# Side-chain replacements in a nanobody directed at a SiaC family protein

The surface that the nanobody covers is made mostly of loops, with small contributions from a strand and a helix. It combines exposed nonpolar and aromatic side chains with several acidic ones, and takes in the end of the chain. It belongs to a SiaC family regulatory phosphoprotein domain-containing protein from Crocinitomicaceae. All structures and binding outcomes described here are computed predictions, and none is measured experimentally.

Target sequence: MNEFKTDGTPKTPSISGEVENGQISIKGICIPEDARNFFLPFRDWLLEFTEYTSNKINVEVDLEYFNTSTSNILLDVFKHLHRTAQSKEVSITWVYEEDDVDMKEVGEDYQIMVGDIIELKSKSILN

Starting nanobody: EVQLVESGGGLVQTGDSLRLSCAASGSTSSIYMMAWFRQAPGKQRELVARVFIDGNAKYADFAKVRFTISRDTAKQTVYLQMSSLRPEDTAVYYCAVKSVYDYYWGQGTQVTVSS

Modelled complex:
Amino acid sequence: MNEFKTDGTPKTPSISGEVENGQISIKGICIPEDARNFFLPFRDWLLEFTEYTSNKINVEVDLEYFNTSTSNILLDVFKHLHRTAQSKEVSITWVYEEDDVDMKEVGEDYQIMVGDIIELKSKSILN
Amino acid sequence: EVQLVESGGGLVQTGDSLRLSCAASGSTSSIYMMAWFRQAPGKQRELVARVFIDGNAKYADFAKVRFTISRDTAKQTVYLQMSSLRPEDTAVYYCAVKSVYDYYWGQGTQVTVSS
Repeated sequence: MNEFKTDGTPKTPSISGEVENGQISIKGICIPEDARNFFLPFRDWLLEFTEYTSNKINVEVDLEYFNTSTSNILLDVFKHLHRTAQSKEVSITWVYEEDDVDMKEVGEDYQIMVGDIIELKSKSILN
Repeated sequence: EVQLVESGGGLVQTGDSLRLSCAASGSTSSIYMMAWFRQAPGKQRELVARVFIDGNAKYADFAKVRFTISRDTAKQTVYLQMSSLRPEDTAVYYCAVKSVYDYYWGQGTQVTVSS
């Protein structure tokens, strides 16, 4: 199956999915007008990839800002990954800037809803 | 490439107000966030406030009451209005801009608050 890649814009994140090593990243800002339509190609790719792969699946989410509709889409993605974790090795890293208490709390809320598959990781503003 | 020009720093007294400005030029259409950071002597650089392309702003806890960030998108300029200044606010204040390509920093402007 093919790799997934979309470039970031001022309103949408960069997304990559590397088939050979099972590395998936979502980075930037996510405030699209139609979050379902923006994420549909990634969702379809992810559903196929999680069935296809025999590798570890590592997902890094490093979003500086996102809207409520994105929040709901991310929850659906995390629930799918949680189900996948029943039979495959899956980890999710929620990256937040060390000063961003609100983004840390969002990650903690996802941990409550989906479980310990999600690990929180702070990053320095200088790196 | 984005270029940043900061202004508005200086020496003030406790209780004074000060407004910092930072004008961005160059490849500004790709900018999605503008921010102010500060670095006091002997301390790490810390976020003061940020504003996103949709106009939403976020603040550090110490800044929520006394500081206001704003953006003039027509001028590609970000402002930091600081009120009720305290000696603890003494720092170099840095303008920062994040685009889809890179993270850009200004040279900083000194703010000194005397007791």

Numbering runs sequentially along each chain and follows no antibody scheme. Each round is compared with the baseline, the best design up to that point.

## 1. Ser30Met and Phe52Leu

Together, Ser30Met and Phe52Leu are predicted to leave binding about the same, and the baseline stands. In CDR1, methionine packs against target Pro10, which serine only grazes. In CDR2, leucine keeps phenylalanine's contacts with target Ile29 and Tyr65. Binder Tyr32 and Met33 gain packing, but Arg50 loses its salt bridge to target Glu97 and Asp54 its hydrogen bond to target Tyr65. These changes may offset one another.

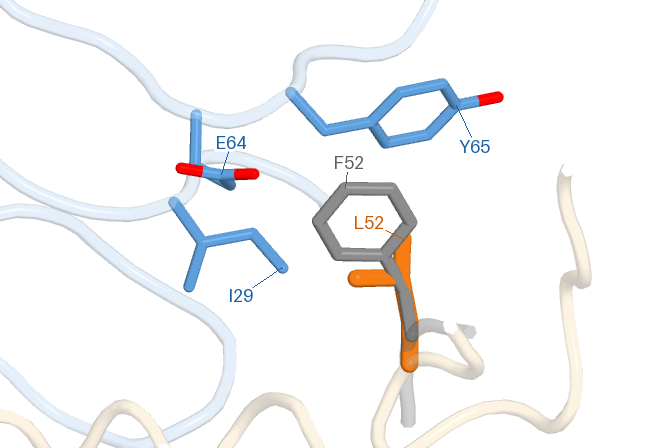
Phe52Leu beside target Ile29, Glu64 and Tyr65, with the old side chain gray, the new one orange and target residues blue. Throughout, dashed lines are the polar contacts of just the one model drawn; the description keeps to bonds found in a majority of the models.

## 2. Ser30Ile

Ser30Ile is predicted to be strongly affinity-reducing and is discarded. Serine merely brushes target Pro10, yet with isoleucine no reliable complex emerges. Since methionine is tolerated in round 1, branching close to the backbone may be the difficulty, although the contacts cannot establish this.

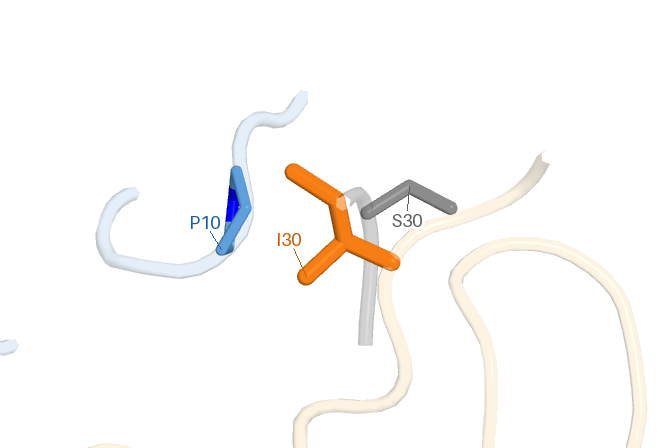
Ser30Ile beside target Pro10.

## 3. Tyr103Lys

After Tyr103Lys the modelled interface is plausibly more stable, and the variant becomes the baseline. The CDR3 tyrosine has no persistent partner, whereas lysine hydrogen-bonds to the backbone of target Ile125 and Asn127. A flexible chain ending in an ammonium group probably suits the exposed backbone oxygens of the target's tail.

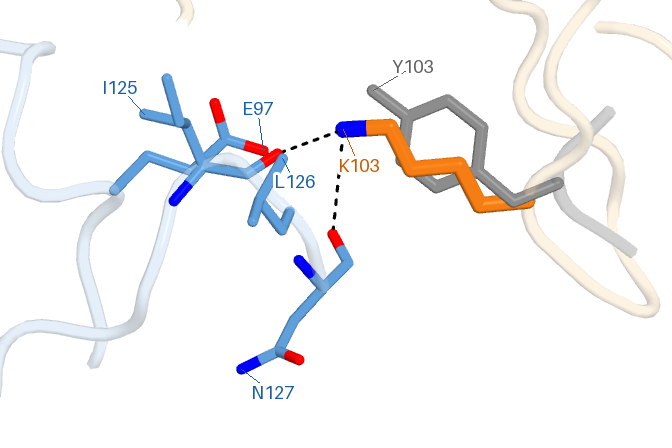
Tyr103Lys with target Glu97, Ile125, Leu126 and Asn127.

## 4. Phe52Val

For the Phe52Val variant, predicted affinity improves, and the replacement is carried forward. Valine gives up target Ile29 but stays against Tyr65. Elsewhere, binder Ile53 meets target Lys11, Lys58 forms a salt bridge with target Asp102, and Lys103 pairs with target Glu97 while releasing Asn127. Binder Arg50 loses its bridge to Glu97, and Lys98 no longer lies near the like charge of target Lys123. The smaller side chain may let the nanobody settle into a better electrostatic fit.

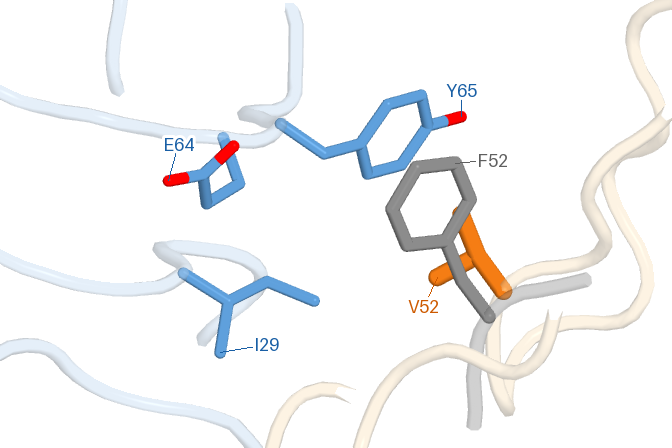
Phe52Val with target Ile29, Glu64 and Tyr65.

## 5. Val52Ile

With Val52Ile, the computed strength of binding shrinks, so valine stays. The added carbon restores packing against target Ile29, and binder Leu47 gains a backbone hydrogen bond to target Asp99. However, binder Lys98 again approaches target Lys123. Extra bulk may shift the pose at a cost that outweighs the new contacts.

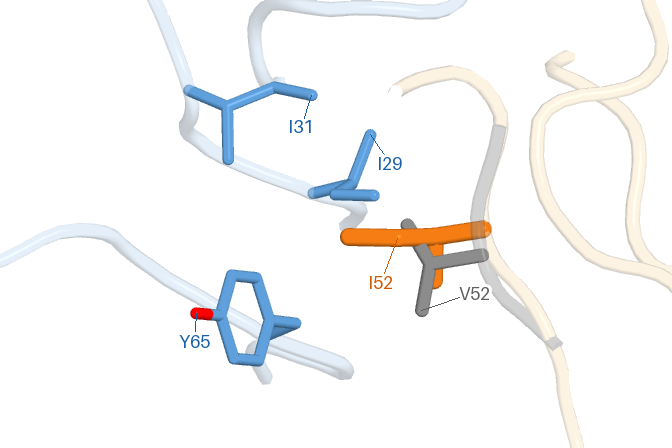
Val52Ile with target Ile29, Ile31 and Tyr65.

## 6. Lys103Tyr

The reversion Lys103Tyr makes the nanobody bind far worse in the prediction and is rejected. Lysine supplies a salt bridge to target Glu97 and a hydrogen bond to the Ile125 backbone, while tyrosine only skims these residues and Asn127. Taken with round 3, this suggests that the site rewards a positive charge.

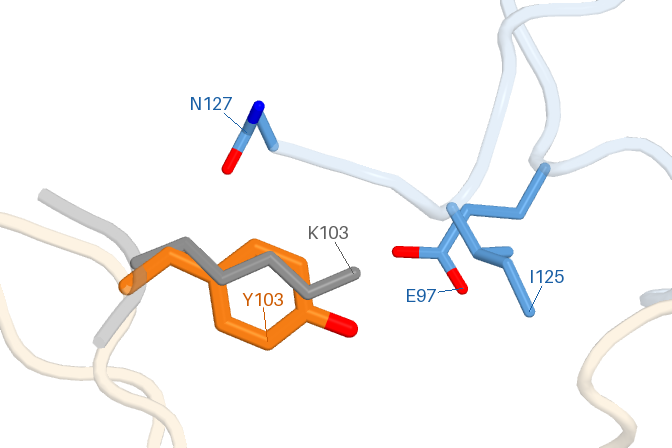
Lys103Tyr with target Glu97, Ile125 and Asn127.

## 7. Lys58Asn

Lys58Asn is computed to be sharply affinity-reducing, and lysine is retained. This CDR2 lysine forms salt bridges with target Asp100 and Asp102. The shorter, neutral asparagine manages only a hydrogen bond to Asp102, and a new backbone bond from binder Leu47 to target Asp99 does not compensate. The acidic cluster appears to need a countercharge with sufficient reach.

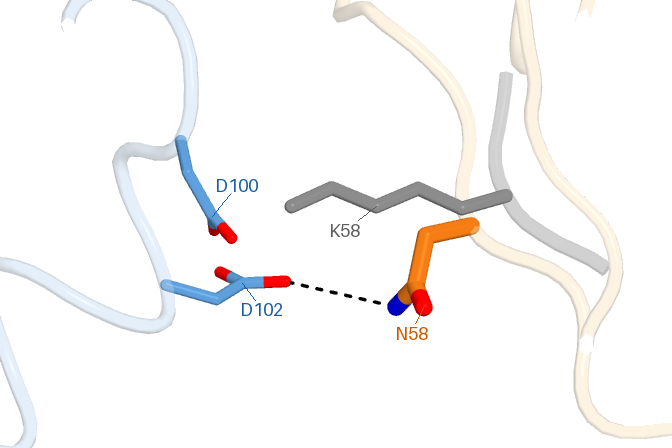
Lys58Asn with target Asp100 and Asp102.

## 8. Lys98Phe

The predicted interface after Lys98Phe is plausibly much less stable, leaving the baseline unchanged. In CDR3, Lys98 rests against target Glu64 and forms salt bridges with it and Glu97. With phenylalanine, the nanobody cannot be placed with confidence. A bulky nonpolar ring may fit poorly beside these carboxylates, though this round cannot separate that effect from the loss of charge.

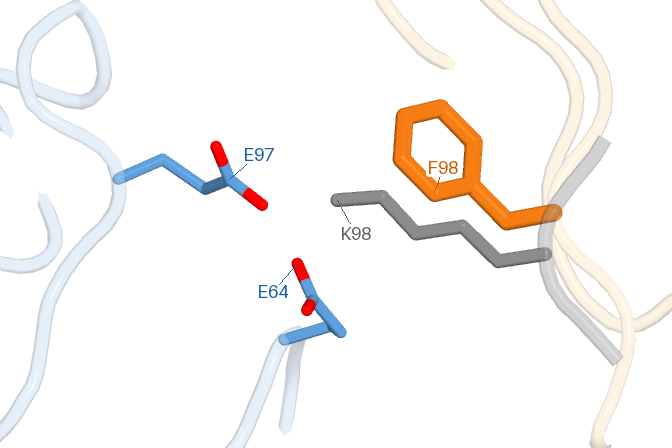
Lys98Phe with target Glu64 and Glu97.

## 9. Ser30Lys and Tyr32Asp

For the variant carrying Ser30Lys and Tyr32Asp, predicted affinity declines steeply, and neither is kept. No dependable binding mode remains. Binder Ser30 is peripheral, but the Tyr32 ring lies across target Pro10, Gly28, Ile29 and Glu64. Aspartate would remove that packing and bring a negative charge near Glu64, a reasonable explanation, although Lys30 may also contribute.

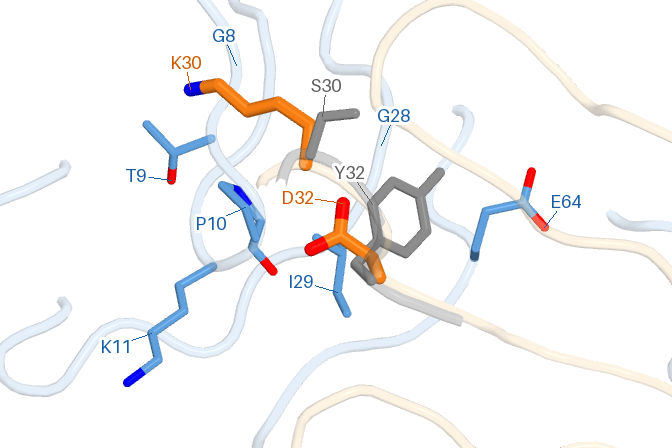
Tyr32Asp and Ser30Lys laid onto the earlier design's pose, near target Pro10, Gly28, Ile29 and Glu64.

## 10. Asp54Ser

With Asp54Ser, the expected strength of binding shrinks greatly, and the replacement is dropped. In the baseline, this CDR2 aspartate packs against target Ile31, whereas the serine variant has no well-defined pose. So modest a contact does not explain so large a loss.

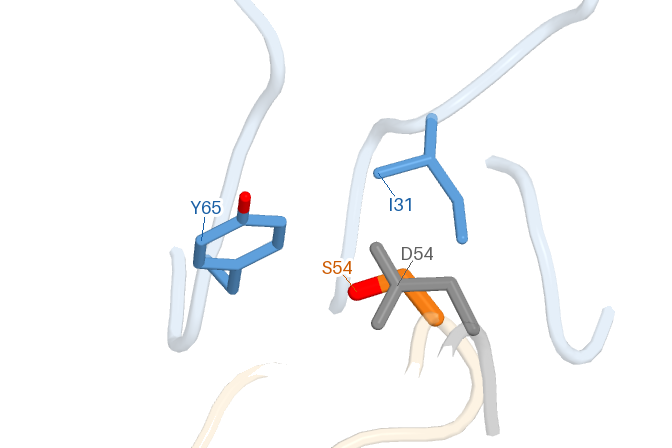
Asp54Ser with target Ile31 and Tyr65.

## 11. Asp54Arg

Asp54Arg is predicted to make the nanobody bind much worse, so aspartate remains. The packing against target Ile31 again gives way to an uncertain complex. Arginine reverses the charge and adds length, but since small, neutral serine fares poorly too, crowding alone is an unlikely cause.

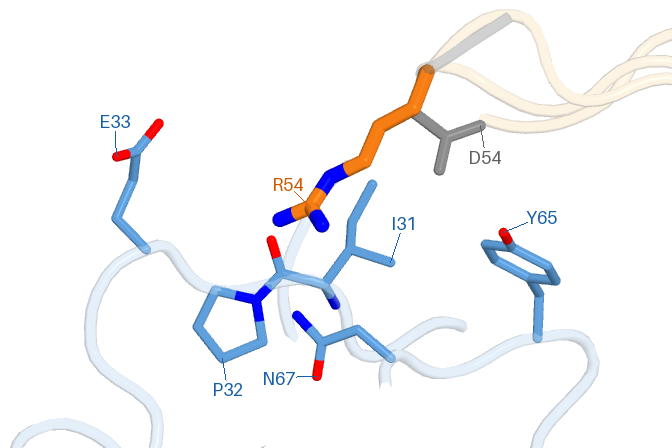
Asp54Arg laid onto the earlier design's pose, near target Ile31, Pro32, Glu33, Tyr65 and Asn67.

## 12. Ser29Val and Arg50Tyr

Ser29Val with Arg50Tyr is modelled as strongly affinity-reducing, and the pair is set aside. Binder Ser29 in CDR1 lightly touches target Pro10, as Arg50 in CDR2 does target Tyr65, yet the variant yields no credible docking. These faint contacts do not account for the result, and neither replacement can be singled out.

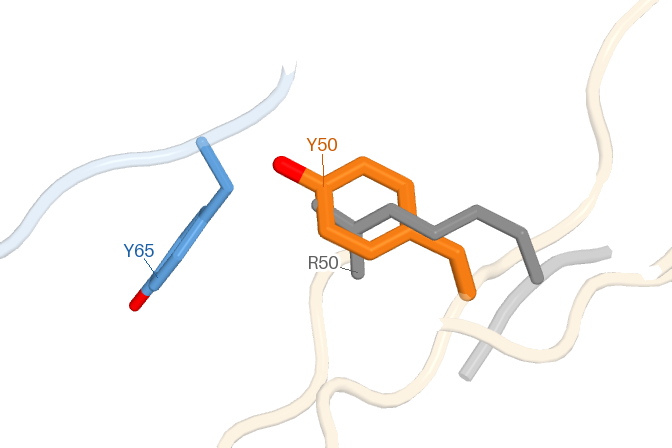
Arg50Tyr beside target Tyr65.

## 13. Tyr32Phe and Lys98Asn

After Tyr32Phe and Lys98Asn, the computed interface is plausibly more stable, and both enter the baseline. Phenylalanine preserves the ring's packing on target Pro10, Gly28, Ile29 and Glu64, so the hydroxyl seems dispensable. Asparagine surrenders the salt bridges to target Glu64 and Glu97, retaining only a slight touch on Glu64. Those bridges are therefore not essential here, which points toward bulk or nonpolarity as the problem in round 8. The contacts do not explain the gain, and the credit cannot be divided.

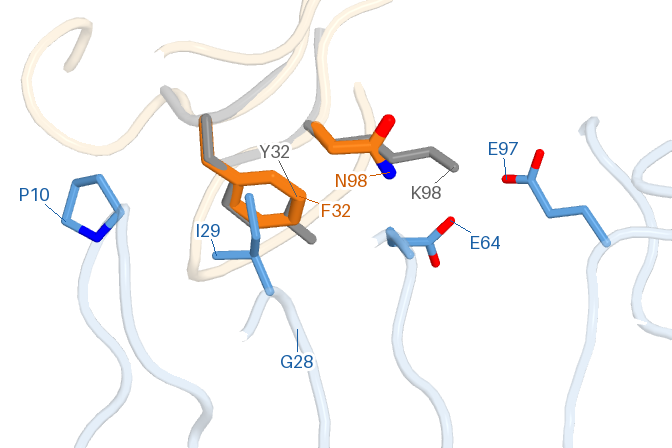
Tyr32Phe and Lys98Asn with target Pro10, Gly28, Ile29, Glu64 and Glu97.

## 14. Ile53Leu

For the Ile53Leu variant, predicted affinity declines, and isoleucine is kept. Both isomers pack from CDR2 against target Pro10 and Lys11, and binder Val52 now also reaches target Ile29. The contacts show no obvious defect, but isoleucine's branching may suit the local shape better.

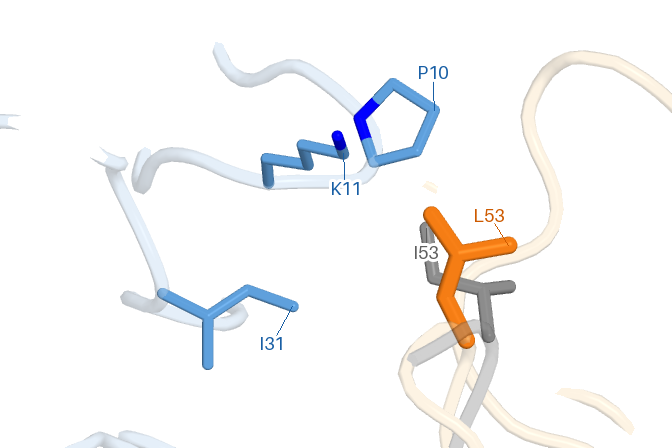
Ile53Leu with target Pro10, Lys11 and Ile31.

## 15. Asp54Gly

With Asp54Gly, the modelled strength of binding shrinks drastically, and the baseline holds. Glycine removes the side chain that meets target Ile31, and no trustworthy pose results. Because serine, arginine and glycine share this outcome, aspartate may help to shape CDR2, a role that its target contact would not reveal.

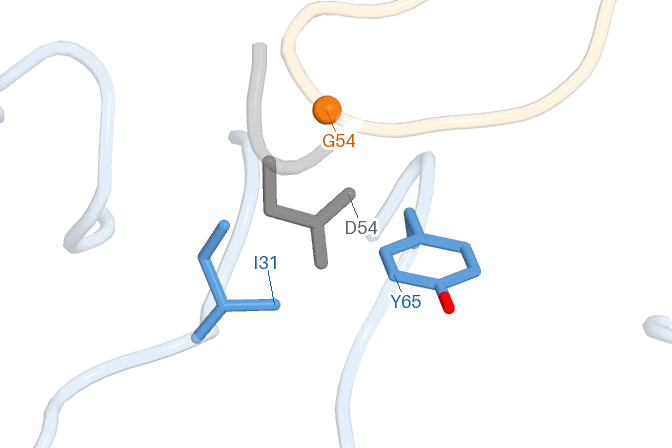
Asp54Gly with target Ile31 and Tyr65.

## The final design and what the target favors

The best design is the baseline from round 13, carrying Tyr32Phe, Phe52Val, Lys98Asn and Tyr103Lys. It is predicted to bind far better than the starting nanobody, through a confidently modelled interface.

Final nanobody: EVQLVESGGGLVQTGDSLRLSCAASGSTSSIFMMAWFRQAPGKQRELVARVVIDGNAKYADFAKVRFTISRDTAKQTVYLQMSSLRPEDTAVYYCAVNSVYDKYWGQGTQVTVSS

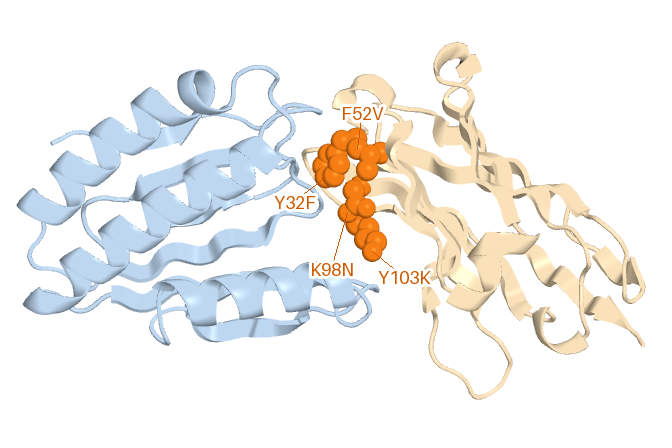
The final complex, with the target pale blue, the binder pale orange and side chains that differ from the start as orange spheres.

The predictions favor long, positive side chains at binder positions 58 and 103, facing target Asp100 and Asp102, and target Glu97 and the Ile125 backbone, respectively. They favor an aromatic ring at 32 over target Pro10 and Ile29, a compact valine at 52 against Tyr65, isoleucine at 53 against Pro10 and Lys11, and aspartate at 54 beside Ile31. Position 98 accepts a small polar amide, at least alongside Phe32. Among positions never varied, binder Asn56 hydrogen-bonds to target Tyr65, Val100 covers target Gly8 to Pro10, and framework Phe37, Arg45 and Trp105 pack against the target's tail.

The predictions disfavor neutralizing Lys58 or Lys103, replacing Asp54, enlarging Val52, and placing leucine at 53, phenylalanine at 98 or isoleucine at 30. The pairs Ser30Lys with Tyr32Asp and Ser29Val with Arg50Tyr are likewise best avoided. Overall, they favor well-placed charges and closely fitted side chains over added nonpolar bulk.